Side-chain swaps in a minibinder against a bacterial type 11 methyltransferase

The starting design is a 63-residue minibinder that lays its third strand alongside a strand of the target, a bacterial type 11 methyltransferase, and rests the end of its helix against a target helix. All structures and binding effects described here come from computer prediction, not from measurement.

Target sequence: MNNTDRFTGKARAYAQGRPDYPSSVVGLLTRESRRENPRLADIGSGTGILSRAMLERGWTVYGVEPNDDMRKEAEKRLSAFPRFHSVAGTAERTGLPGSSVDLVTAAQSFHWFDAAAFKRECRRILSGGGKVALIWNSRVEDSPVVREEGNIHRLYCPCFYGFSGGLAKLTDSIGAFFNHRFQIFRFPNDLSYTREQYLRRMMSTSYALTEGGEERSSWLDALEKLFDRFETEGRVTVPNETVVYLGKC

Starting binder sequence: GYEISEVKIIPNKEKGVYRVQADVLSVNGYPFYFIEMFDMSFGLTDKELTEIFLREARIYAQR

Predicted structure:
């Protein structure tokens, strides 16, 4: 079973429910190249959220995404950007020429890759001195809102194994990937949602119950009750951060 | 200006690394935690870890 198939059929909801990255994160990434025409390989680009942010900063972006639905949504959303190049490839085999990019990003995706094969592909496509940025948007699990969210997902969602795709379990793999020399940036990124935005975000997750499942309405009802308990002025604030691991591989 | 907090050096002998960290407030007013991982086999002293870390932190604080 291919883990990328977990998002098949969910691309529109995913694109509509995902938060943008903080401008400080985009600023960090854009400063990793001094080229006049810098080039990004956005690995596992999904519906193009990060790709768009980098395109808006003048980068050429190769969005590498194996999932047809996600890739087609990105092509639609980014059609106005002539510097966007949509690529049907994988982290392990991008199809890009050697030494063709100045930065590689993998957002919310590294945990799906064969890390050794991905490392070899990054080394092949990066020009000299280029870095890799591994990026996660992550709940702050110590907060009451996030704790209750997790309890609801554990009760209803058989595919829920914790927030951030188990980022804590990746520490050794990330270390080896960067030859034990890397930097970590943690940017506060608390998220504010209306009721509709909140539910849309929940439906976009990899563990979301699909349309037609018996437990889906009960799951959504529980999330609405959580929203009602924690909202202020029609919005819930969910403690969150963006974490960037940055280094040479 | 920018601000960088007191540098913390946290050894992890089981993984063979130092975690060096500080809070940063950039010139543009964006707060972030800056963390740098160093392999213990590099043989760096606490003074050297701090000096390398601050040099890098200042670069990012000015962005």

Binder residues Tyr33, Ile35 and Met37 form backbone hydrogen bonds with target Arg186, Ile184 and Phe182, respectively. Between them, binder Phe32 and Phe34 cover target Phe185, and binder Glu36 forms a salt bridge with target Arg181. Near the binder's C-terminus, Tyr60 and Arg63 meet the target helix that carries Leu28, Arg31 and Glu32. Each candidate is made from, and compared with, the current lead, which at first is this design.

The first candidate carries Ile35Phe, which is predicted to weaken binding greatly. Binder Ile35 lies in the middle of the paired strand, against target Ile184, and with phenylalanine there the binder has no reliable placement on the target. Branched isoleucine suits a strand, and a bulky ring may not fit while the backbones stay paired.

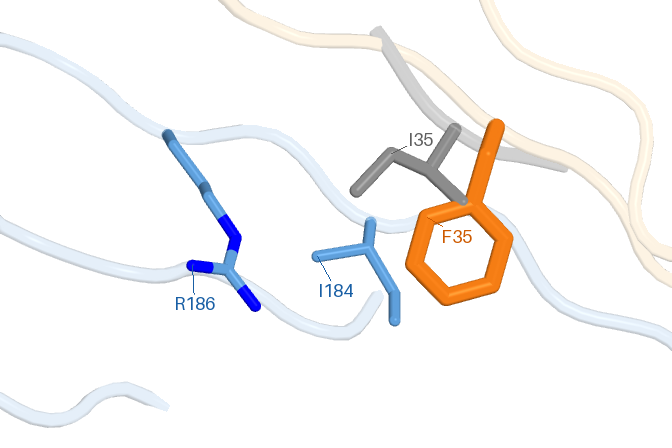
Ile35Phe near target Ile184 and Arg186, with the old side chain in gray, the new one in orange and target residues in blue. In every panel, a dashed line is a polar contact in that particular model; the text counts only contacts that most of the models share.

Arg19Tyr, on the binder's second strand, is predicted to be neutral. The arginine sits close to the like charge of target Arg186, whereas tyrosine makes no lasting contact. Binder Met37 also loses its backbone hydrogen bond to target Phe182. Either the repulsion is minor or this loss offsets its removal, and the swap is not kept.

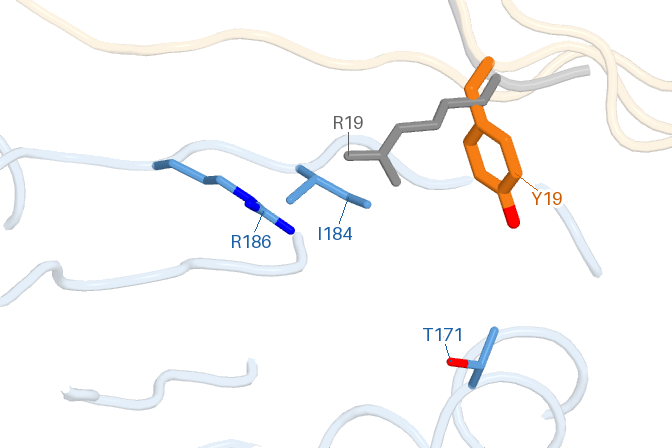
Arg19Tyr with target Thr171, Ile184 and Arg186.

With Tyr30Arg + Glu36Gly, predicted affinity decreases sharply. In the current lead, binder Tyr30 hydrogen-bonds to target Ser23 and touches Ser24, while binder Glu36 meets target Arg181 and Gln183. The candidate cannot be positioned with confidence. Glycine removes a salt bridge and tends to loosen strands, and arginine replaces an aromatic face with a flexible charge, so either swap could be responsible.

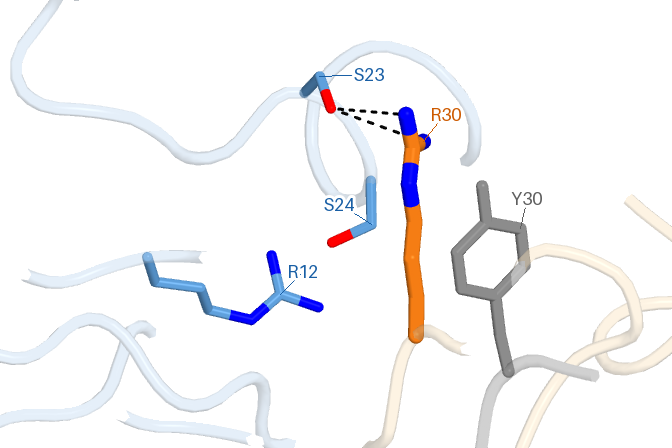
Tyr30Arg with target Arg12, Ser23 and Ser24.

Phe34Tyr is predicted to be strongly deleterious. Binder Phe34 lies against target Gln183 and Phe185, and adding just a hydroxyl leaves no dependable bound arrangement. The ring probably occupies a snug space with neither room nor a partner for a polar tip.

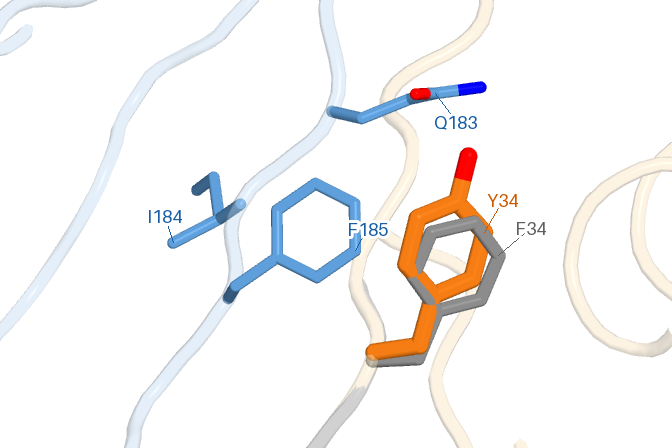
Phe34Tyr, laid onto the earlier design's pose, with target Gln183, Ile184 and Phe185.

For Phe34His, the predicted effect is strongly negative too. No trustworthy complex emerges to show what becomes of the contact with target Gln183 and Phe185. Histidine is smaller than phenylalanine, so excess bulk cannot explain both results, and polarity is the likelier common cause.

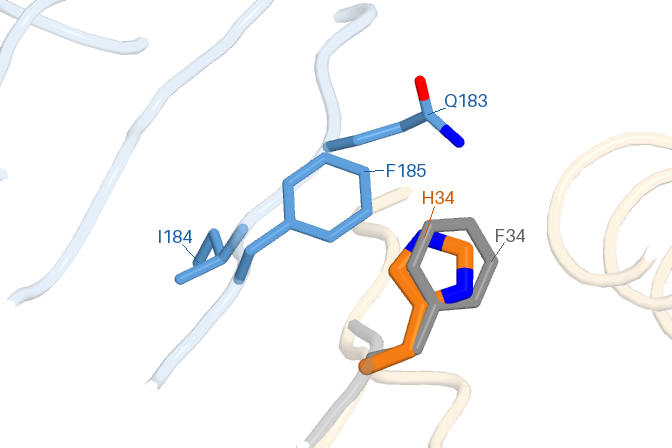
Phe34His with target Gln183, Ile184 and Phe185.

Lys15His + Arg19Val leaves predicted affinity essentially unchanged. In a binder loop, the salt bridge from Lys15 to target Asp172 becomes a hydrogen bond from histidine. Valine removes the positive charge near target Arg186 and makes no steady contact of its own. Both positions appear tolerant, and the starting design remains the current lead.

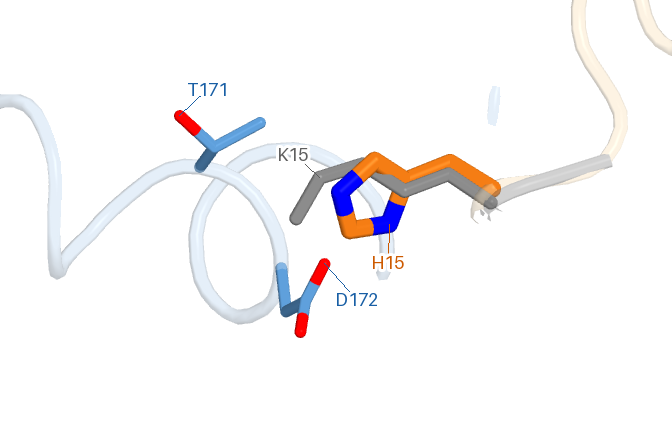
Lys15His with target Thr171 and Asp172.

Tyr33Leu + Ile59Tyr is predicted to strengthen binding. On the paired strand, leucine keeps the tyrosine's backbone hydrogen bond and packing with target Arg186. On the binder's helix, Ile59 has no steady hold on the target, while Tyr59 just grazes target Arg31 and Arg34. These small differences do not clearly explain the gain, and neither swap can be credited alone. Both are carried forward in the new current lead.

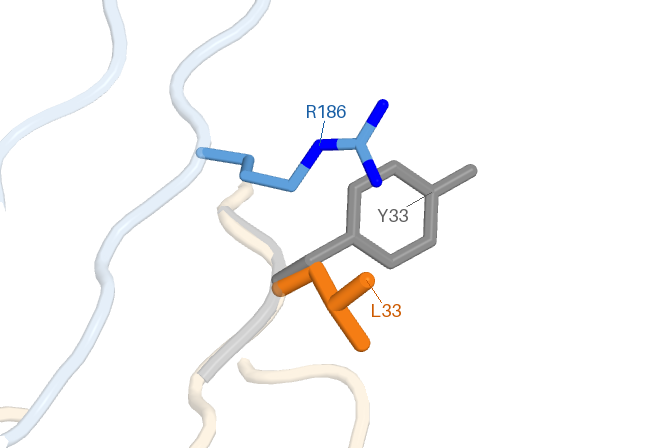
Tyr33Leu with target Arg186.

The predicted effect of Asp39Tyr + Tyr60Trp is neutral. Binder position 39, at the end of the paired strand, touches target His180 with either side chain. At binder position 60, tryptophan keeps the contacts with target Leu28, Phe185 and Gln183 and reaches Leu246, but gives up the hydrogen bond to Glu32. Binder Met37 also stops packing against target Phe182. Gains and losses plausibly cancel, and neither swap is kept.

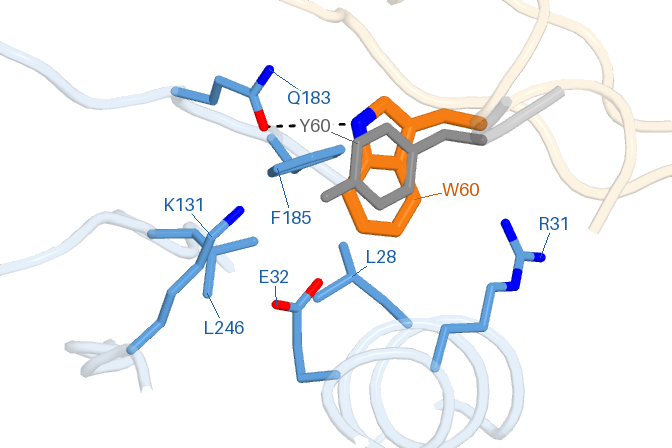
Tyr60Trp with target residues including Leu28, Glu32, Gln183, Phe185 and Leu246.

Ile35Tyr causes a large decrease in predicted affinity. Where isoleucine sits against target Ile184, tyrosine leaves the binder without a credible docked position. Phenylalanine behaves the same way, which suggests that the ring matters here more than the hydroxyl.

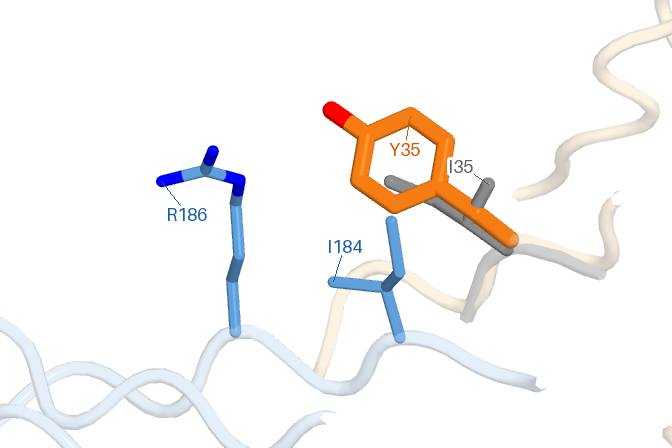
Ile35Tyr with target Ile184 and Arg186.

Phe34Leu + Tyr60Trp is predicted to be deleterious. Binder Leu34 still touches target Phe185 but no longer reaches Gln183, and binder Ile35 picks up contact with target Arg186. Tryptophan again trades the hydrogen bond to target Glu32 for contact with Leu246. Its earlier appearance in a neutral pair hints that the smaller leucine is the costly part, although neither swap is tested alone. The penalty is milder than with the polar rings at position 34, consistent with a preference for hydrocarbon there.

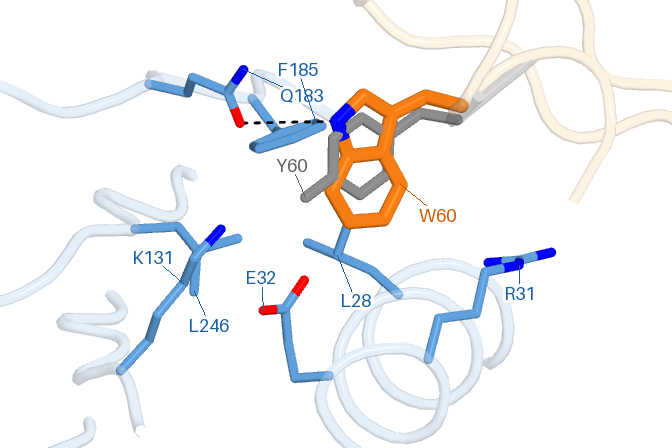
Tyr60Trp amid target Leu28, Arg31, Glu32, Gln183, Phe185 and Leu246.

With Arg63Ile, at the binder's C-terminus, predicted affinity increases greatly. Arginine touches target Arg31 and makes a backbone hydrogen bond to it, but also brings two positive charges together. Isoleucine instead settles against target Gly27 and Leu28, and binder Tyr59 now packs against target Arg31 and hydrogen-bonds to it through the backbone. Binder Tyr30 exchanges its hydrogen bond to target Ser23 for packing. The gain likely comes from replacing repulsion with a nonpolar fit on the target helix, and this candidate becomes the current lead.

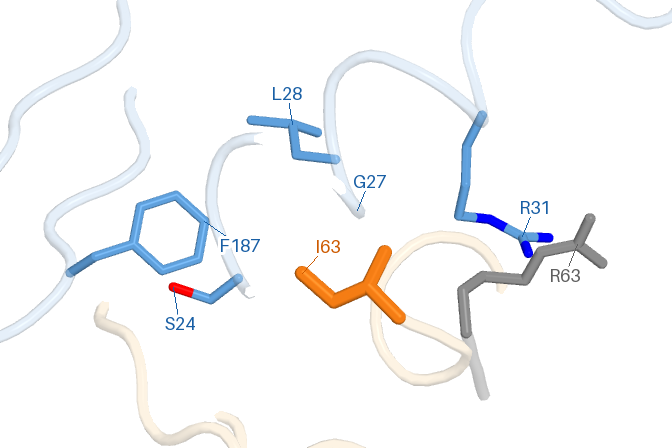
Arg63Ile with target Ser24, Gly27, Leu28, Arg31 and Phe187.

Phe38Arg is predicted to weaken binding severely. Binder Phe38, late in the paired strand, rests on target Arg181. Arginine turns instead to target Phe182 and Ile184, with a backbone hydrogen bond to Phe182, and binder Leu33 gains contact with target Phe185. At the strand's other end, however, binder Tyr30 comes away from target Ser23 and Ser24, and binder Pro31 from target Pro188. Repulsion from Arg181 may be shifting the whole strand, so new local contacts need not mean a better interface.

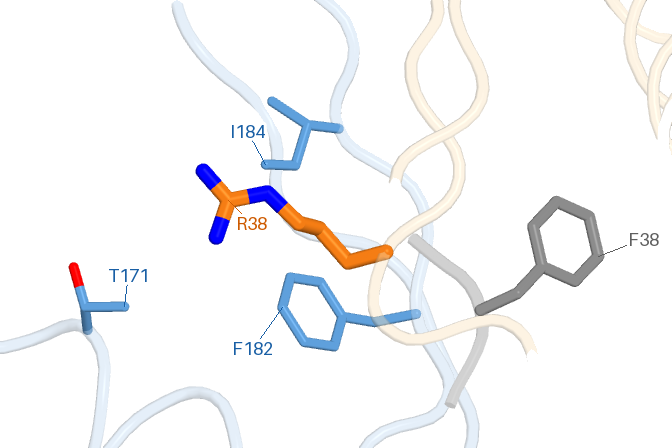
Phe38Arg, with the old binder laid onto the new pose, beside target Thr171, Phe182 and Ile184.

For Tyr60Asn + Ile63Asp, the predicted effect is strongly negative. Binder Asn60 still touches target Phe185 and hydrogen-bonds to Arg31, but lacks the tyrosine's contacts with Leu28, Glu32 and Gln183. Binder Asp63 leaves target Gly27 and Leu28 for a salt bridge with Arg31, which loses its hydrogen bond to the backbone of binder Tyr59 and its contact with binder Gln62. The two swaps cannot be separated, but the new polar contacts seem a poor exchange for covering target Leu28.

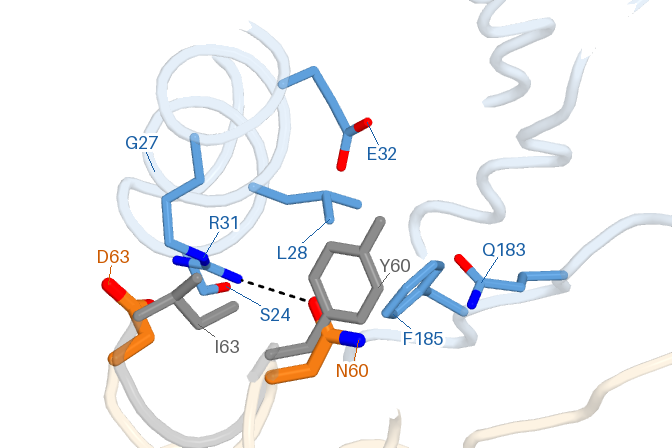
Tyr60Asn + Ile63Asp with target residues including Gly27, Leu28, Arg31, Glu32, Gln183 and Phe185.

Pro31Leu + Phe38Ile is predicted to be neutral. Binder position 31 moves from target Pro188 to target Phe7 and Ala11, and binder Glu3 also reaches that phenylalanine. Binder Ile38 gives up the contact with target Arg181. Unless the new contacts mask a loss, staying nonpolar may matter more at position 38 than touching the arginine. The current lead is retained.

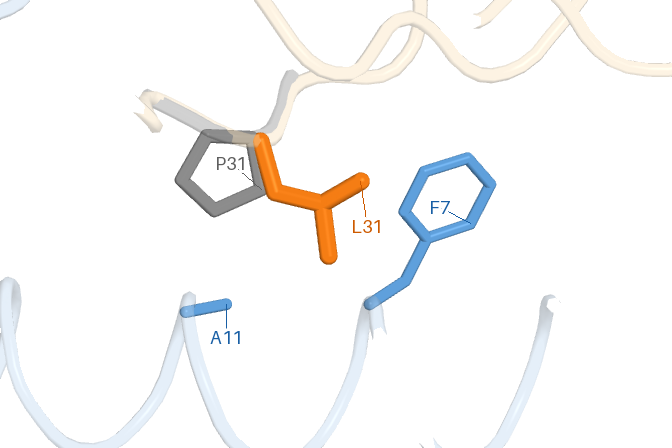
Pro31Leu, with the old binder laid onto the new pose, beside target Phe7 and Ala11.

With Phe38Glu + Tyr59His, predicted affinity decreases steeply. The swaps replace the rings that lie against target Arg181 and Arg31, and no convincing complex results. Glutamate might seem a natural partner for Arg181, yet both candidates with a charge at binder position 38 fare badly. That fits a need for a nonpolar residue, though the histidine may contribute here.

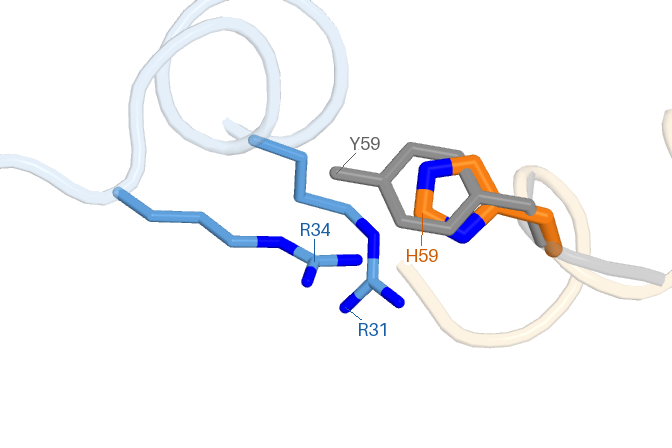
Tyr59His with target Arg31 and Arg34.

Phe34Tyr + Ile63Trp is predicted to be highly deleterious. The current lead uses these positions to cover target Gln183 and Phe185 on the strand and Gly27 and Leu28 on the helix, whereas the candidate has no reliable placement. Phe34Tyr has a similar effect by itself, so the result says little about tryptophan at position 63.

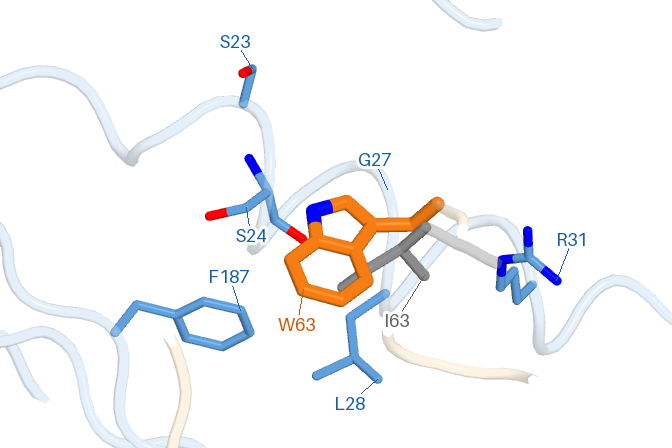
Ile63Trp with target residues including Gly27, Leu28, Arg31 and Phe187.

The best design overall carries Tyr33Leu + Ile59Tyr + Arg63Ile. Its interface is modelled with confidence, and it is predicted to bind far more strongly than the starting design.

Final binder sequence: GYEISEVKIIPNKEKGVYRVQADVLSVNGYPFLFIEMFDMSFGLTDKELTEIFLREARYYAQI

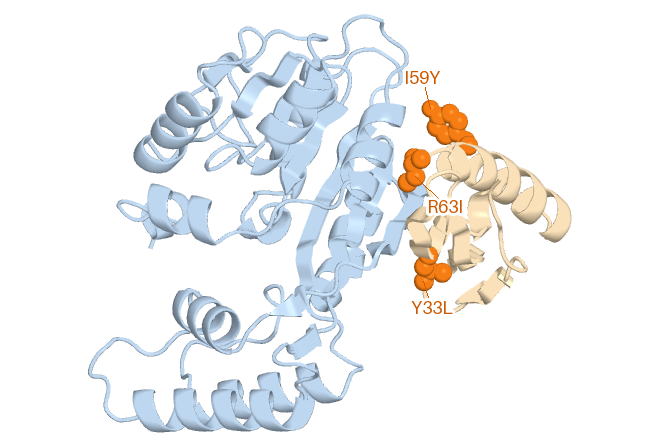
The final complex, with the target in pale blue, the binder in pale orange and the side chains that differ from the start as orange spheres.

Against this target, the predictions favor a binder strand whose backbone pairs with target Phe182, Ile184 and Arg186. They favor phenylalanine at binder position 34, over target Gln183 and Phe185, and isoleucine at 35, against target Ile184. Leucine serves at binder position 33, and a nonpolar residue appears preferable at 38. Binder Tyr30, near target Ser23, and binder Glu36, paired with target Arg181, are worth keeping, although their separate contributions are unknown. Binder positions 15 and 19 seem more forgiving.

On the target helix, the predictions favor covering Gly27 and Leu28, with a nonpolar side chain such as isoleucine at binder position 63 and a large aromatic at 60, while binder Tyr59 lies against target Arg31. They disfavor polar rings at binder position 34, aromatic rings at 35 and arginine at 63, and probably also a charge at 38 or small polar residues at 60 and 63 together.